Designing an antibody against the minor capsid protein of Salinicoccus roseus

We start with an antibody Fv that sits against a mostly helical patch, and an adjoining loop, on the minor capsid protein of Salinicoccus roseus. Every structure and outcome here is a computational prediction, and nothing has been measured in an assay.

The target: MFVESLVNHINANTDLNVSMNIRTEDSVLLRIAPSSPDPFNMDMQHSKNFSFQILTKHSNQFLAYSWIEQISQLLHGLSYSDIQDDDYNLIVLEETTSPNFVETNSSNQHIYTAIYNAEIIRK

The starting design: VH: QVQLVESGGVVVQPGGSLRLSCAASGFTFSDHVMHWVRQAPGKGLEWVSLIYRGRNIAHYSDSVKGRFTISRDNSKNSLYLQMNSLRTEDTALYYCAKGRAEPGSPNAMDAWGQGTLVTVSS VL: QSVLTQPPSASGTPGQRVTISCSGSSAIYEYLDVNWYQHLPGTAPKLLIYSNNKRPSGVPDRFSGSKSGTSASLAISGLQSEDEADYYCAAYDYFFGYVFGGGTKLTVL

Here is the predicted structure of the unmutated complex.
């Protein structure tokens, strides 16, 4: 899946270990946004869009913010050929919600989020 | 056992160019951030550059930005430093160093080569 | 420009405890991990402490690190003659890069 190729690219070019699994420890989560309007429609004649959310959480608030800023900086500098995926090419990646504070949870972990929209096209 | 072997250090004139190499063995090279660090005669350690395992992100000290380019070939377990517009203050012993792959401090340099000497003089 | 400041020298006698300080010039250093390196003349540098206070395999427990605010400290207990070396603190941030302190020459008297 294209989203797995995106996660691999982030992990290869940051200090982070992004996963799609929710964890209790300090971590970085990438998940497909719940209200994505066009989930993986495989129309050969049209591009498609999906949205995804980054959530960072860390007991050190500066690090939770630094982590999401590393991802934001990497994704702003992204060129179309940087993501190697067998099935899809990236057309555009847009940060639709810039890094912002969400909450401090009951385990004293500080949480930040950002939201992106990716437009991809089948090879 | 981890080994890092630098090569390519020679005497070169100011304004010249030089490429350093570092051959790595005894670990999975493609899993690690790699660094160049230098030490000028009579001076302390100075970090020069690093490159991430994905190769898209590299960082440079201000003293070398725009003149030096770090690169890596994961298939050959090799790290490189292209040095252009060399100045006499670039004279130093240049070390190749391996970052840790573990959580906590991924850029702590836990293995170092013996260094290769670059001398920039007229 | 961010700077890590160390005393240029330190000394002690065998068996003593010696500390080497490392002070960050910017408030950002409160949040960054500090690493320590030992550099014996004629050899490659060696990682002594990472993540402020953790020892790599093979580093004796008489070496310890600590951090408070923007300042870090390396302590060497039971000082030995082979501990005579240069010691460097260092910190890393993804955005401004890697910085070494100026180094401290430790003399064992």
């Amino acid at each position: 899946m294209f989203v797995e190729s995106l996660v691999n690219h982030i992990n290869a070019n940051t200090d982070l270990n992004v996963s799609m699994n929710i964890r209790t420890e300090d971590s970085v989560l990438l998940r497909i946004a719940p209200s994505s309007p066009d989930p993986f429609n495989m129309d050969m004649q049209h591009s498609k869009n999906f949205s995804f959310q980054i959530l960072t959480k860390h007991s050190n608030q500066f690090l939770a913010y630094s982590w999401i800023e590393q991802i934001s900086q990497l994704l702003h500098g992204l060129s179309y050929s940087d993501i190697q995926d067998d099935d899809y090419n990236l057309i555009v990646l847009e940060e639709t919600t810039s890094p912002n504070f969400v909450e401090t949870n009951s385990s004293n972990q500080h949480i930040y989020t950002a939201i992106y929209n990716a437009e991809i096209i089948r090879k | 056992q981890v080994q890092l072997v630098e090569s390519g250090g020679v005497v070169v004139q100011p304004g010249g160019s030089l490429r350093l190499s570092c051959a790595a063995s005894g670990f999975t090279f493609s899993d690690h951030v790699m660094h160049w660090v230098r030490q000028a005669p009579g001076k302390g350690l100075e970090w020069v550059s690093l490159i991430y395992r994905g190769r898209n992100i590299a960082h440079y000290s201000d003293s070398v930005k725009g003149r030096f380019t770090i690169s890596r070939d994961n298939s050959k377990n090799s790290l490189y430093l292209q040095m252009n517009s060399l100045r006499t203050e670039d004279t130093a012993l240049y070390y190749c160093a391996k970052g840790r792959a573990e959580p906590g401090s991924p850029n702590a340099m836990d293995a170092w080569g013996q260094g290769t000497l670059v001398t920039v003089s007229s | 420009q961010s700077v890590l400041t160390q005393p240029p020298s330190a000394s002690g006698t065998p068996g003593q405890r010696v500390t080497i300080s490392c002070s960050g010039s910017s408030a950002i250093y409160e949040y960054l991990d500090v690493n320590w390196y030992q550099h014996l003349p004629g050899t490659a540098p060696k990682l002594l402490i990472y993540s402020n206070n953790k020892r790599p395999s093979g580093v004796p427990d008489r070496f310890s690190g600590s951090k408070s605010g923007t300042s870090a400290s390396l302590a060497i207990s039971g000082l030995q003659s082979e501990d005579e070396a240069d010691y460097y603190c260092a910190a890393y941030d993804y955005f401004f890069g890697y910085v070494f302190g100026g180094g401290t020459k430790l003399t064992v008297l």

Numbering runs sequentially along each chain. Heavy-chain CDR-H2 follows the target from Asn11 to Asp15, often hydrogen bonding through backbone atoms. Light-chain Ile28 and Tyr31 rest on target Phe62, while light-chain Tyr94 and Phe95 meet the helix carrying target Gln70. Each round modifies the best design so far and is compared with it.

Round one pairs heavy-chain Y52G with light-chain Y94V, and ranks far lower. Heavy-chain Tyr52 normally covers target Asn13 through Asp15 and hydrogen bonds to Asp15, while light-chain Tyr94 bonds to the backbone of target Asn13 and leans on Gln70. Without these rings the model cannot place the antibody reliably, though we cannot say which loss matters more.

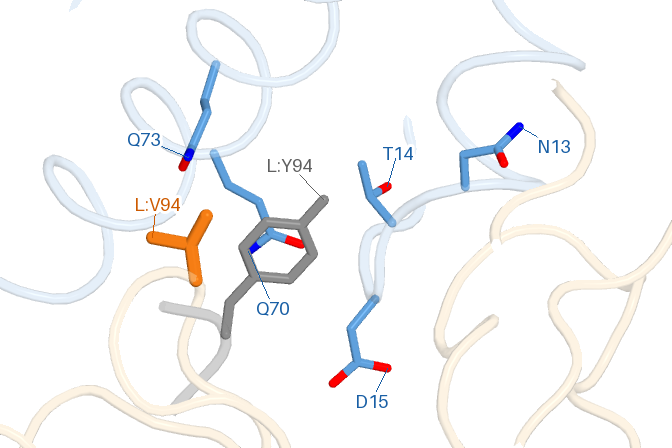
Light-chain Y94V, with the old side chain gray, the new one orange, and target Asn13, Thr14, Asp15, Gln70 and Gln73 blue. In every panel, a dashed line is a polar contact in that particular model; the description keeps to bonds found in a majority of the models.

Round two, light-chain I28P/Y31L, is predicted to destabilize the complex severely. Both original residues lie against target Phe62, and the variant finds no dependable binding position. Losing an aromatic partner for that ring may hurt, as may constraining the loop with proline.

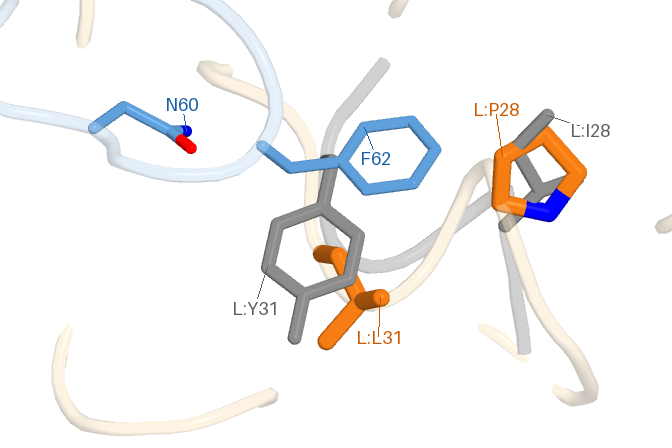
Light-chain I28P/Y31L beside target Asn60 and Phe62.

In round three we have heavy-chain N56I, and predicted affinity increases. The asparagine's hydrogen bond to target Asp82 and its contact with His9 disappear. Isoleucine instead nestles against target Asn13 and Asp82, keeping the backbone hydrogen bond to Asn13. Nonpolar packing seems to serve better here than the polar link, and we carry Ile56 forward.

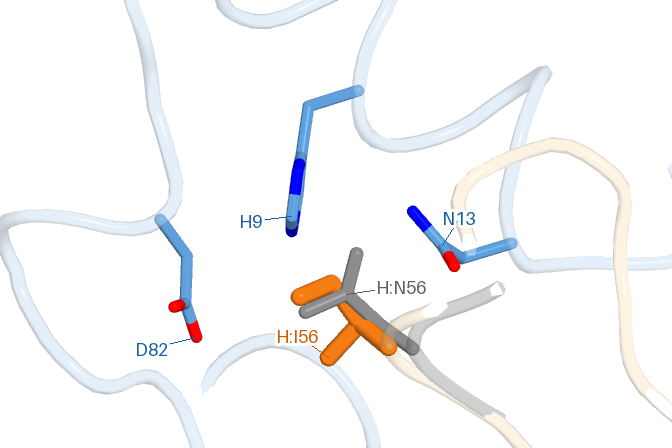
Heavy-chain N56I among target His9, Asn13 and Asp82.

Round four, heavy-chain N107Y, is much less likely to bind, by the model. The asparagine has no consistent contact with the target, and the variant's placement is uncertain, so the contacts offer no explanation.

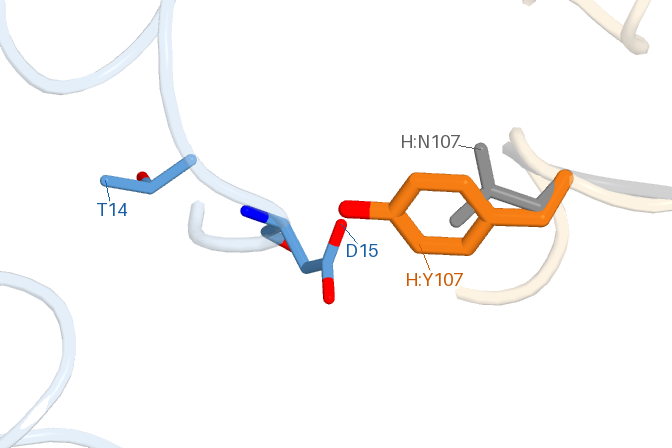
Heavy-chain N107Y, overlaid on the earlier design's pose, near target Thr14 and Asp15.

Round five, heavy-chain G54R/I56R, is computed to be strongly unfavorable. Beforehand, Gly54 bonds backbone to backbone with target Ala12, and Ile56 fits against target Asn13 and Asp82. Afterward no convincing complex emerges, perhaps because this close-fitting loop cannot accommodate two more long, positive side chains.

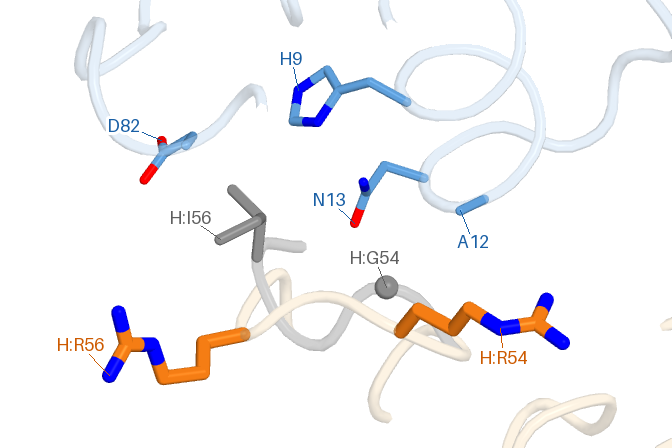
Heavy-chain G54R/I56R, overlaid on the earlier design's pose, with target His9, Ala12, Asn13 and Asp82.

With light-chain Y92F/Y94F in round six, predicted affinity decreases sharply. Either ring at position 92 only grazes target Asp15. Phe94 still lies against target Thr14 and Gln70, but lacks the hydroxyl that bonds to the Asn13 backbone. That missing polar group is a plausible cause, although the pair does not isolate it.

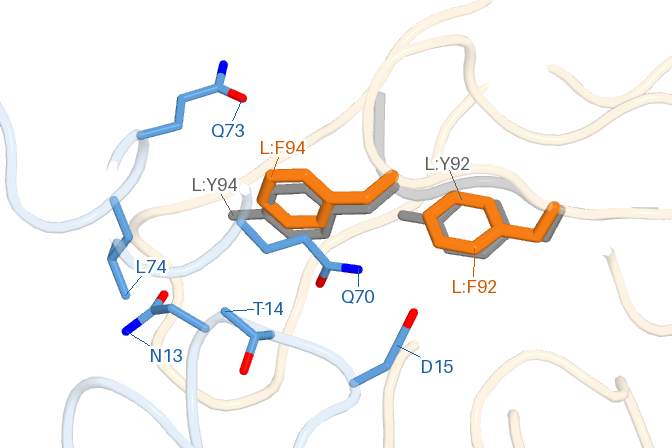
Light-chain Y92F/Y94F with target Asn13, Thr14, Asp15 and Gln70.

Round seven, heavy-chain H59Y, ranks far lower. The histidine makes no lasting target contact, yet with tyrosine the model cannot settle on a binding arrangement. The larger ring might crowd its neighbors, but the contacts do not tell us.

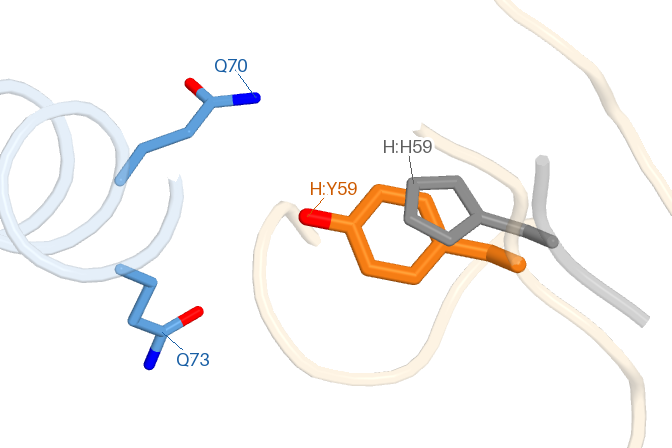
Heavy-chain H59Y near target Gln70 and Gln73.

Round eight combines heavy-chain P106A with light-chain Y92F, and is predicted to stabilize the complex. Where proline only brushes target Asp15, alanine sits against it and forms a backbone hydrogen bond, and the backbones of heavy-chain Gly104 and Ser105 bond to it too. Replacing proline frees a backbone NH and may let CDR-H3 wrap around the aspartate.

Meanwhile, light-chain position 92 loses its faint contact. The hydrogen bond from heavy-chain Tyr52 to target Asp15 also goes, as do those from heavy-chain Ile57 and light-chain Tyr94 to target Asn13. The gain belongs to the pair, and both substitutions stay.

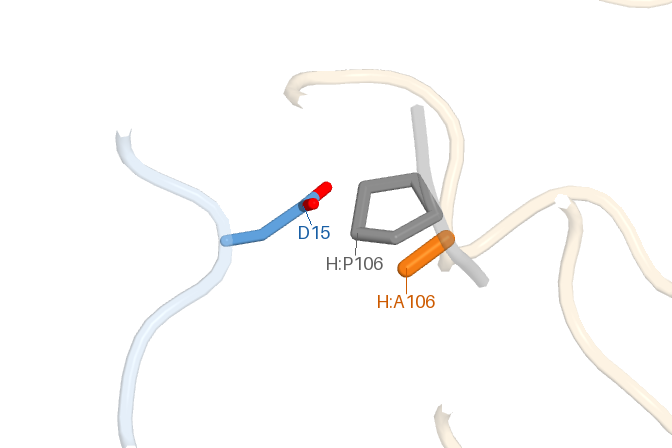
Heavy-chain P106A beside target Asp15.

Round nine, heavy-chain H59Y with light-chain Y94H, is computed to be highly unfavorable. Of the original residues, only Tyr94 consistently touches the target, at Gln70, and the variant cannot be placed with confidence. Since H59Y has already fared badly alone, we learn little about Y94H.

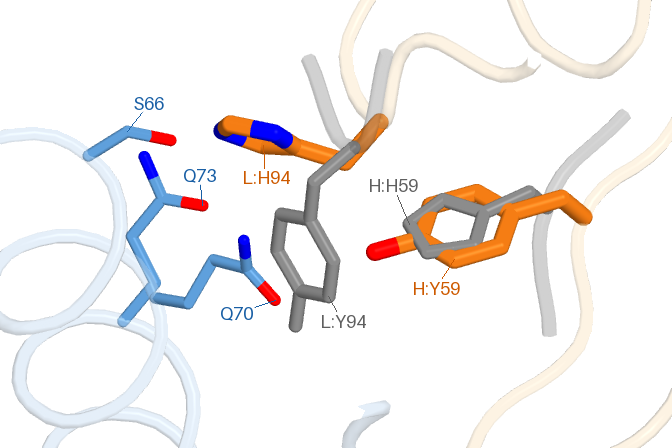
Heavy-chain H59Y and light-chain Y94H with target Ser66, Gln70 and Gln73.

In round ten, light-chain Y29F/Y94H makes binding far less likely, by the model. Position 29 has no regular target contact either way, and His94 keeps the contact with target Gln70. The visible loss is elsewhere, as heavy-chain Gly104, Ser105 and Ala106 give up backbone hydrogen bonds to target Asp15.

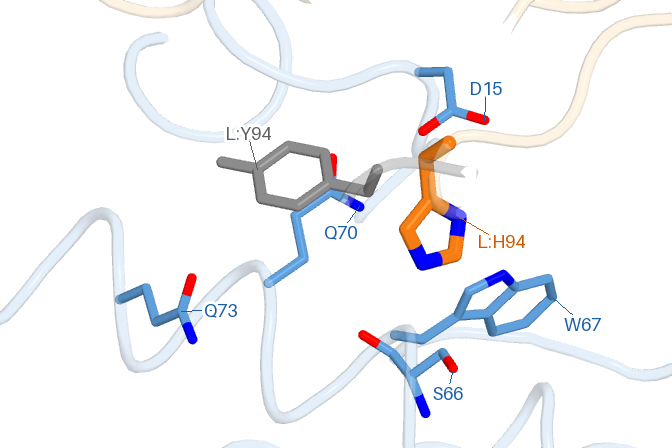
Light-chain Y94H with target Asp15, Ser66, Trp67, Gln70 and Gln73.

Round eleven puts heavy-chain R55G with light-chain Y94H, and predicted affinity decreases steeply. Heavy-chain position 55 still just skims target Asn13, and light-chain position 94 still meets target Gln70. Again, heavy-chain Gly104 and Ser105 lose hydrogen bonds to target Asp15.

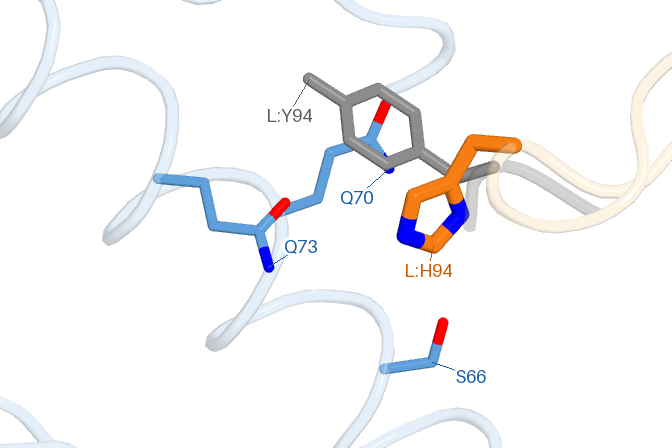
Light-chain Y94H facing target Ser66, Gln70 and Gln73.

Round twelve is light-chain Y94H alone, and it ranks far lower. Histidine stays against target Gln70 and even adds a hydrogen bond to Ser66, while light-chain Phe92 settles on target Asp15. But heavy-chain Gly104 and Ser105 once more lose their bonds to that aspartate. So this substitution is enough to do the damage, possibly because the smaller ring shifts how the antibody sits.

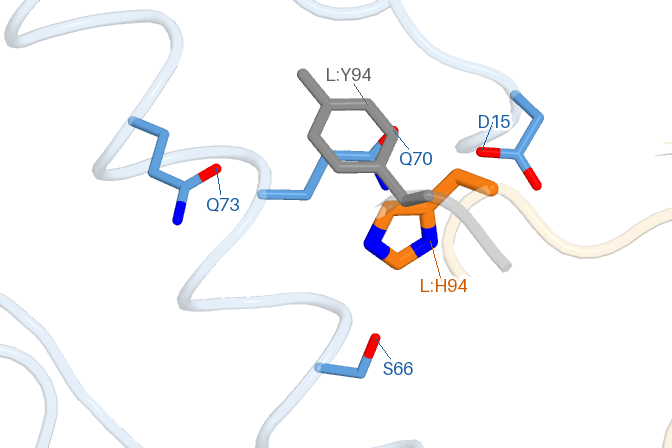
Light-chain Y94H with target Asp15, Ser66, Gln70 and Gln73.

Round thirteen, heavy-chain G104R, is predicted to destabilize the complex greatly. Glycine holds target Asp15 through its backbone, whereas the arginine variant has no reliable placement. A nearby aspartate is evidently no guarantee that a positive side chain will fit.

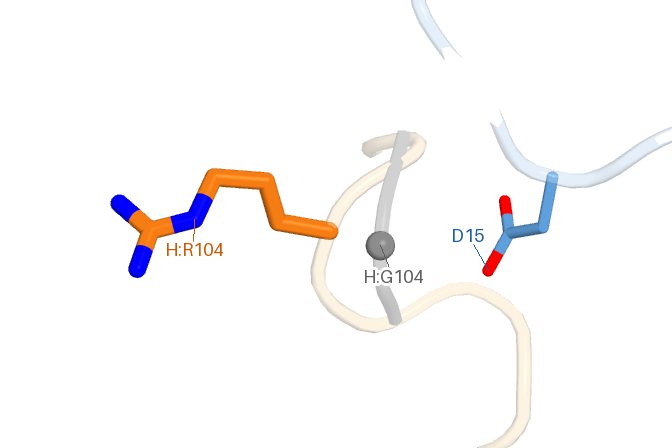
Heavy-chain G104R, overlaid on the earlier design's pose, beside target Asp15.

Round fourteen, heavy-chain G104Y, is computed to be favorable. Tyrosine preserves the backbone bonds to target Asp15, spreads its ring over Leu16, Asn17 and Trp67, and hydrogen bonds to the Asn17 backbone. There is room here after all, which suggests that arginine's trouble is charge or shape. We keep Tyr104.

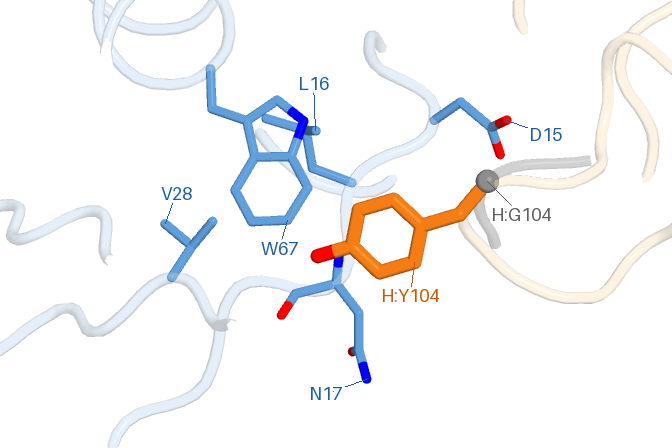
Heavy-chain G104Y among target Asp15, Leu16, Asn17, Val28 and Trp67.

Round fifteen joins heavy-chain I57M with light-chain Y94W, and ranks higher. Methionine retains isoleucine's contacts with target Asn13 and Leu74 and regains the backbone bond to Asn13. Tryptophan reaches beyond target Gln70 to Thr14 and Gln73, hydrogen bonding to the latter. Nearby, heavy-chain Arg55 gains a backbone bond to target Asn13, and heavy-chain Ile56 reaches target His9. The flexible methionine and broad indole may each improve the fit, but their effects are not separated. Both are carried forward.

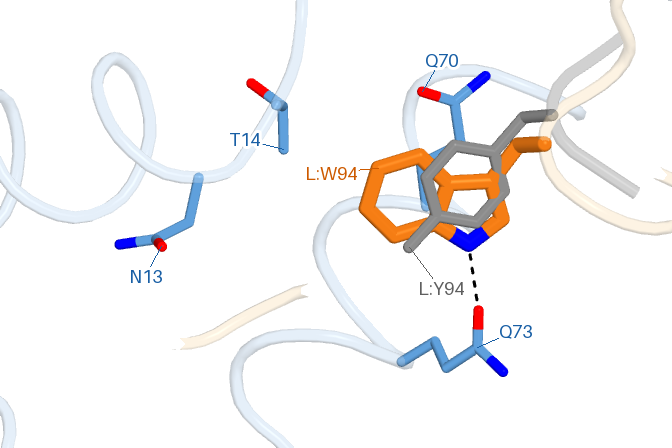
Light-chain Y94W with target Asn13, Thr14, Gln70 and Gln73.

In round sixteen we have heavy-chain G54L, and predicted affinity decreases. Leucine touches target Ala12 but forfeits glycine's backbone bond to it. Heavy-chain Arg55 also loses its bond to target Asn13, although heavy-chain Arg53 gains one to the backbone of target Thr14. Glycine probably allows a close approach that bulky side chains disturb, which also fits round five, and it stays.

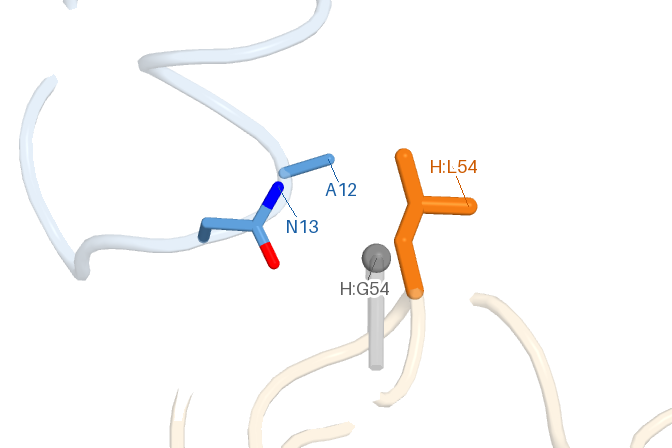
Heavy-chain G54L beside target Ala12 and Asn13.

The best design overall is therefore the one from round fifteen. It carries heavy-chain N56I/I57M/G104Y/P106A and light-chain Y92F/Y94W, ranks far higher than the start, and has a confidently predicted interface.

Its sequence: VH: QVQLVESGGVVVQPGGSLRLSCAASGFTFSDHVMHWVRQAPGKGLEWVSLIYRGRIMAHYSDSVKGRFTISRDNSKNSLYLQMNSLRTEDTALYYCAKGRAEPYSANAMDAWGQGTLVTVSS VL: QSVLTQPPSASGTPGQRVTISCSGSSAIYEYLDVNWYQHLPGTAPKLLIYSNNKRPSGVPDRFSGSKSGTSASLAISGLQSEDEADYYCAAFDWFFGYVFGGGTKLTVL

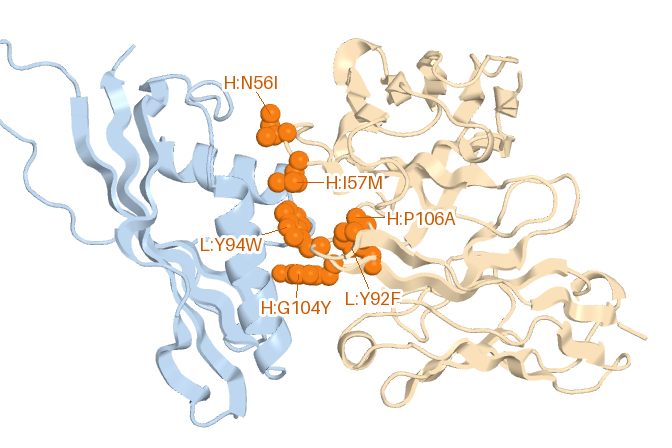
The whole final complex, with the target pale blue, the antibody pale orange and the side chains that differ from the start as orange spheres.

So what does this target want from a binder? The predictions favor backbone hydrogen bonds to target Ala12 and Asn13 from CDR-H2, and to target Asp15 from CDR-H3. On the heavy chain, that goes with glycine at 54, nonpolar isoleucine at 56, a retained Tyr52, and tyrosine at 104 reaching toward target Trp67. Heavy-chain Met57 and Ala106 are favored too, each as part of a pair.

On the light chain, the predictions favor keeping Ile28 and Tyr31 against target Phe62, and Phe95 against target Glu69 and Gln70. Light-chain position 94 appears to need a large aromatic side chain that can donate a hydrogen bond, such as tyrosine or tryptophan. The predictions argue against the smaller histidine there and, on the heavy chain, against bulk at 54, arginine at 104, and tyrosine at 59 or 107.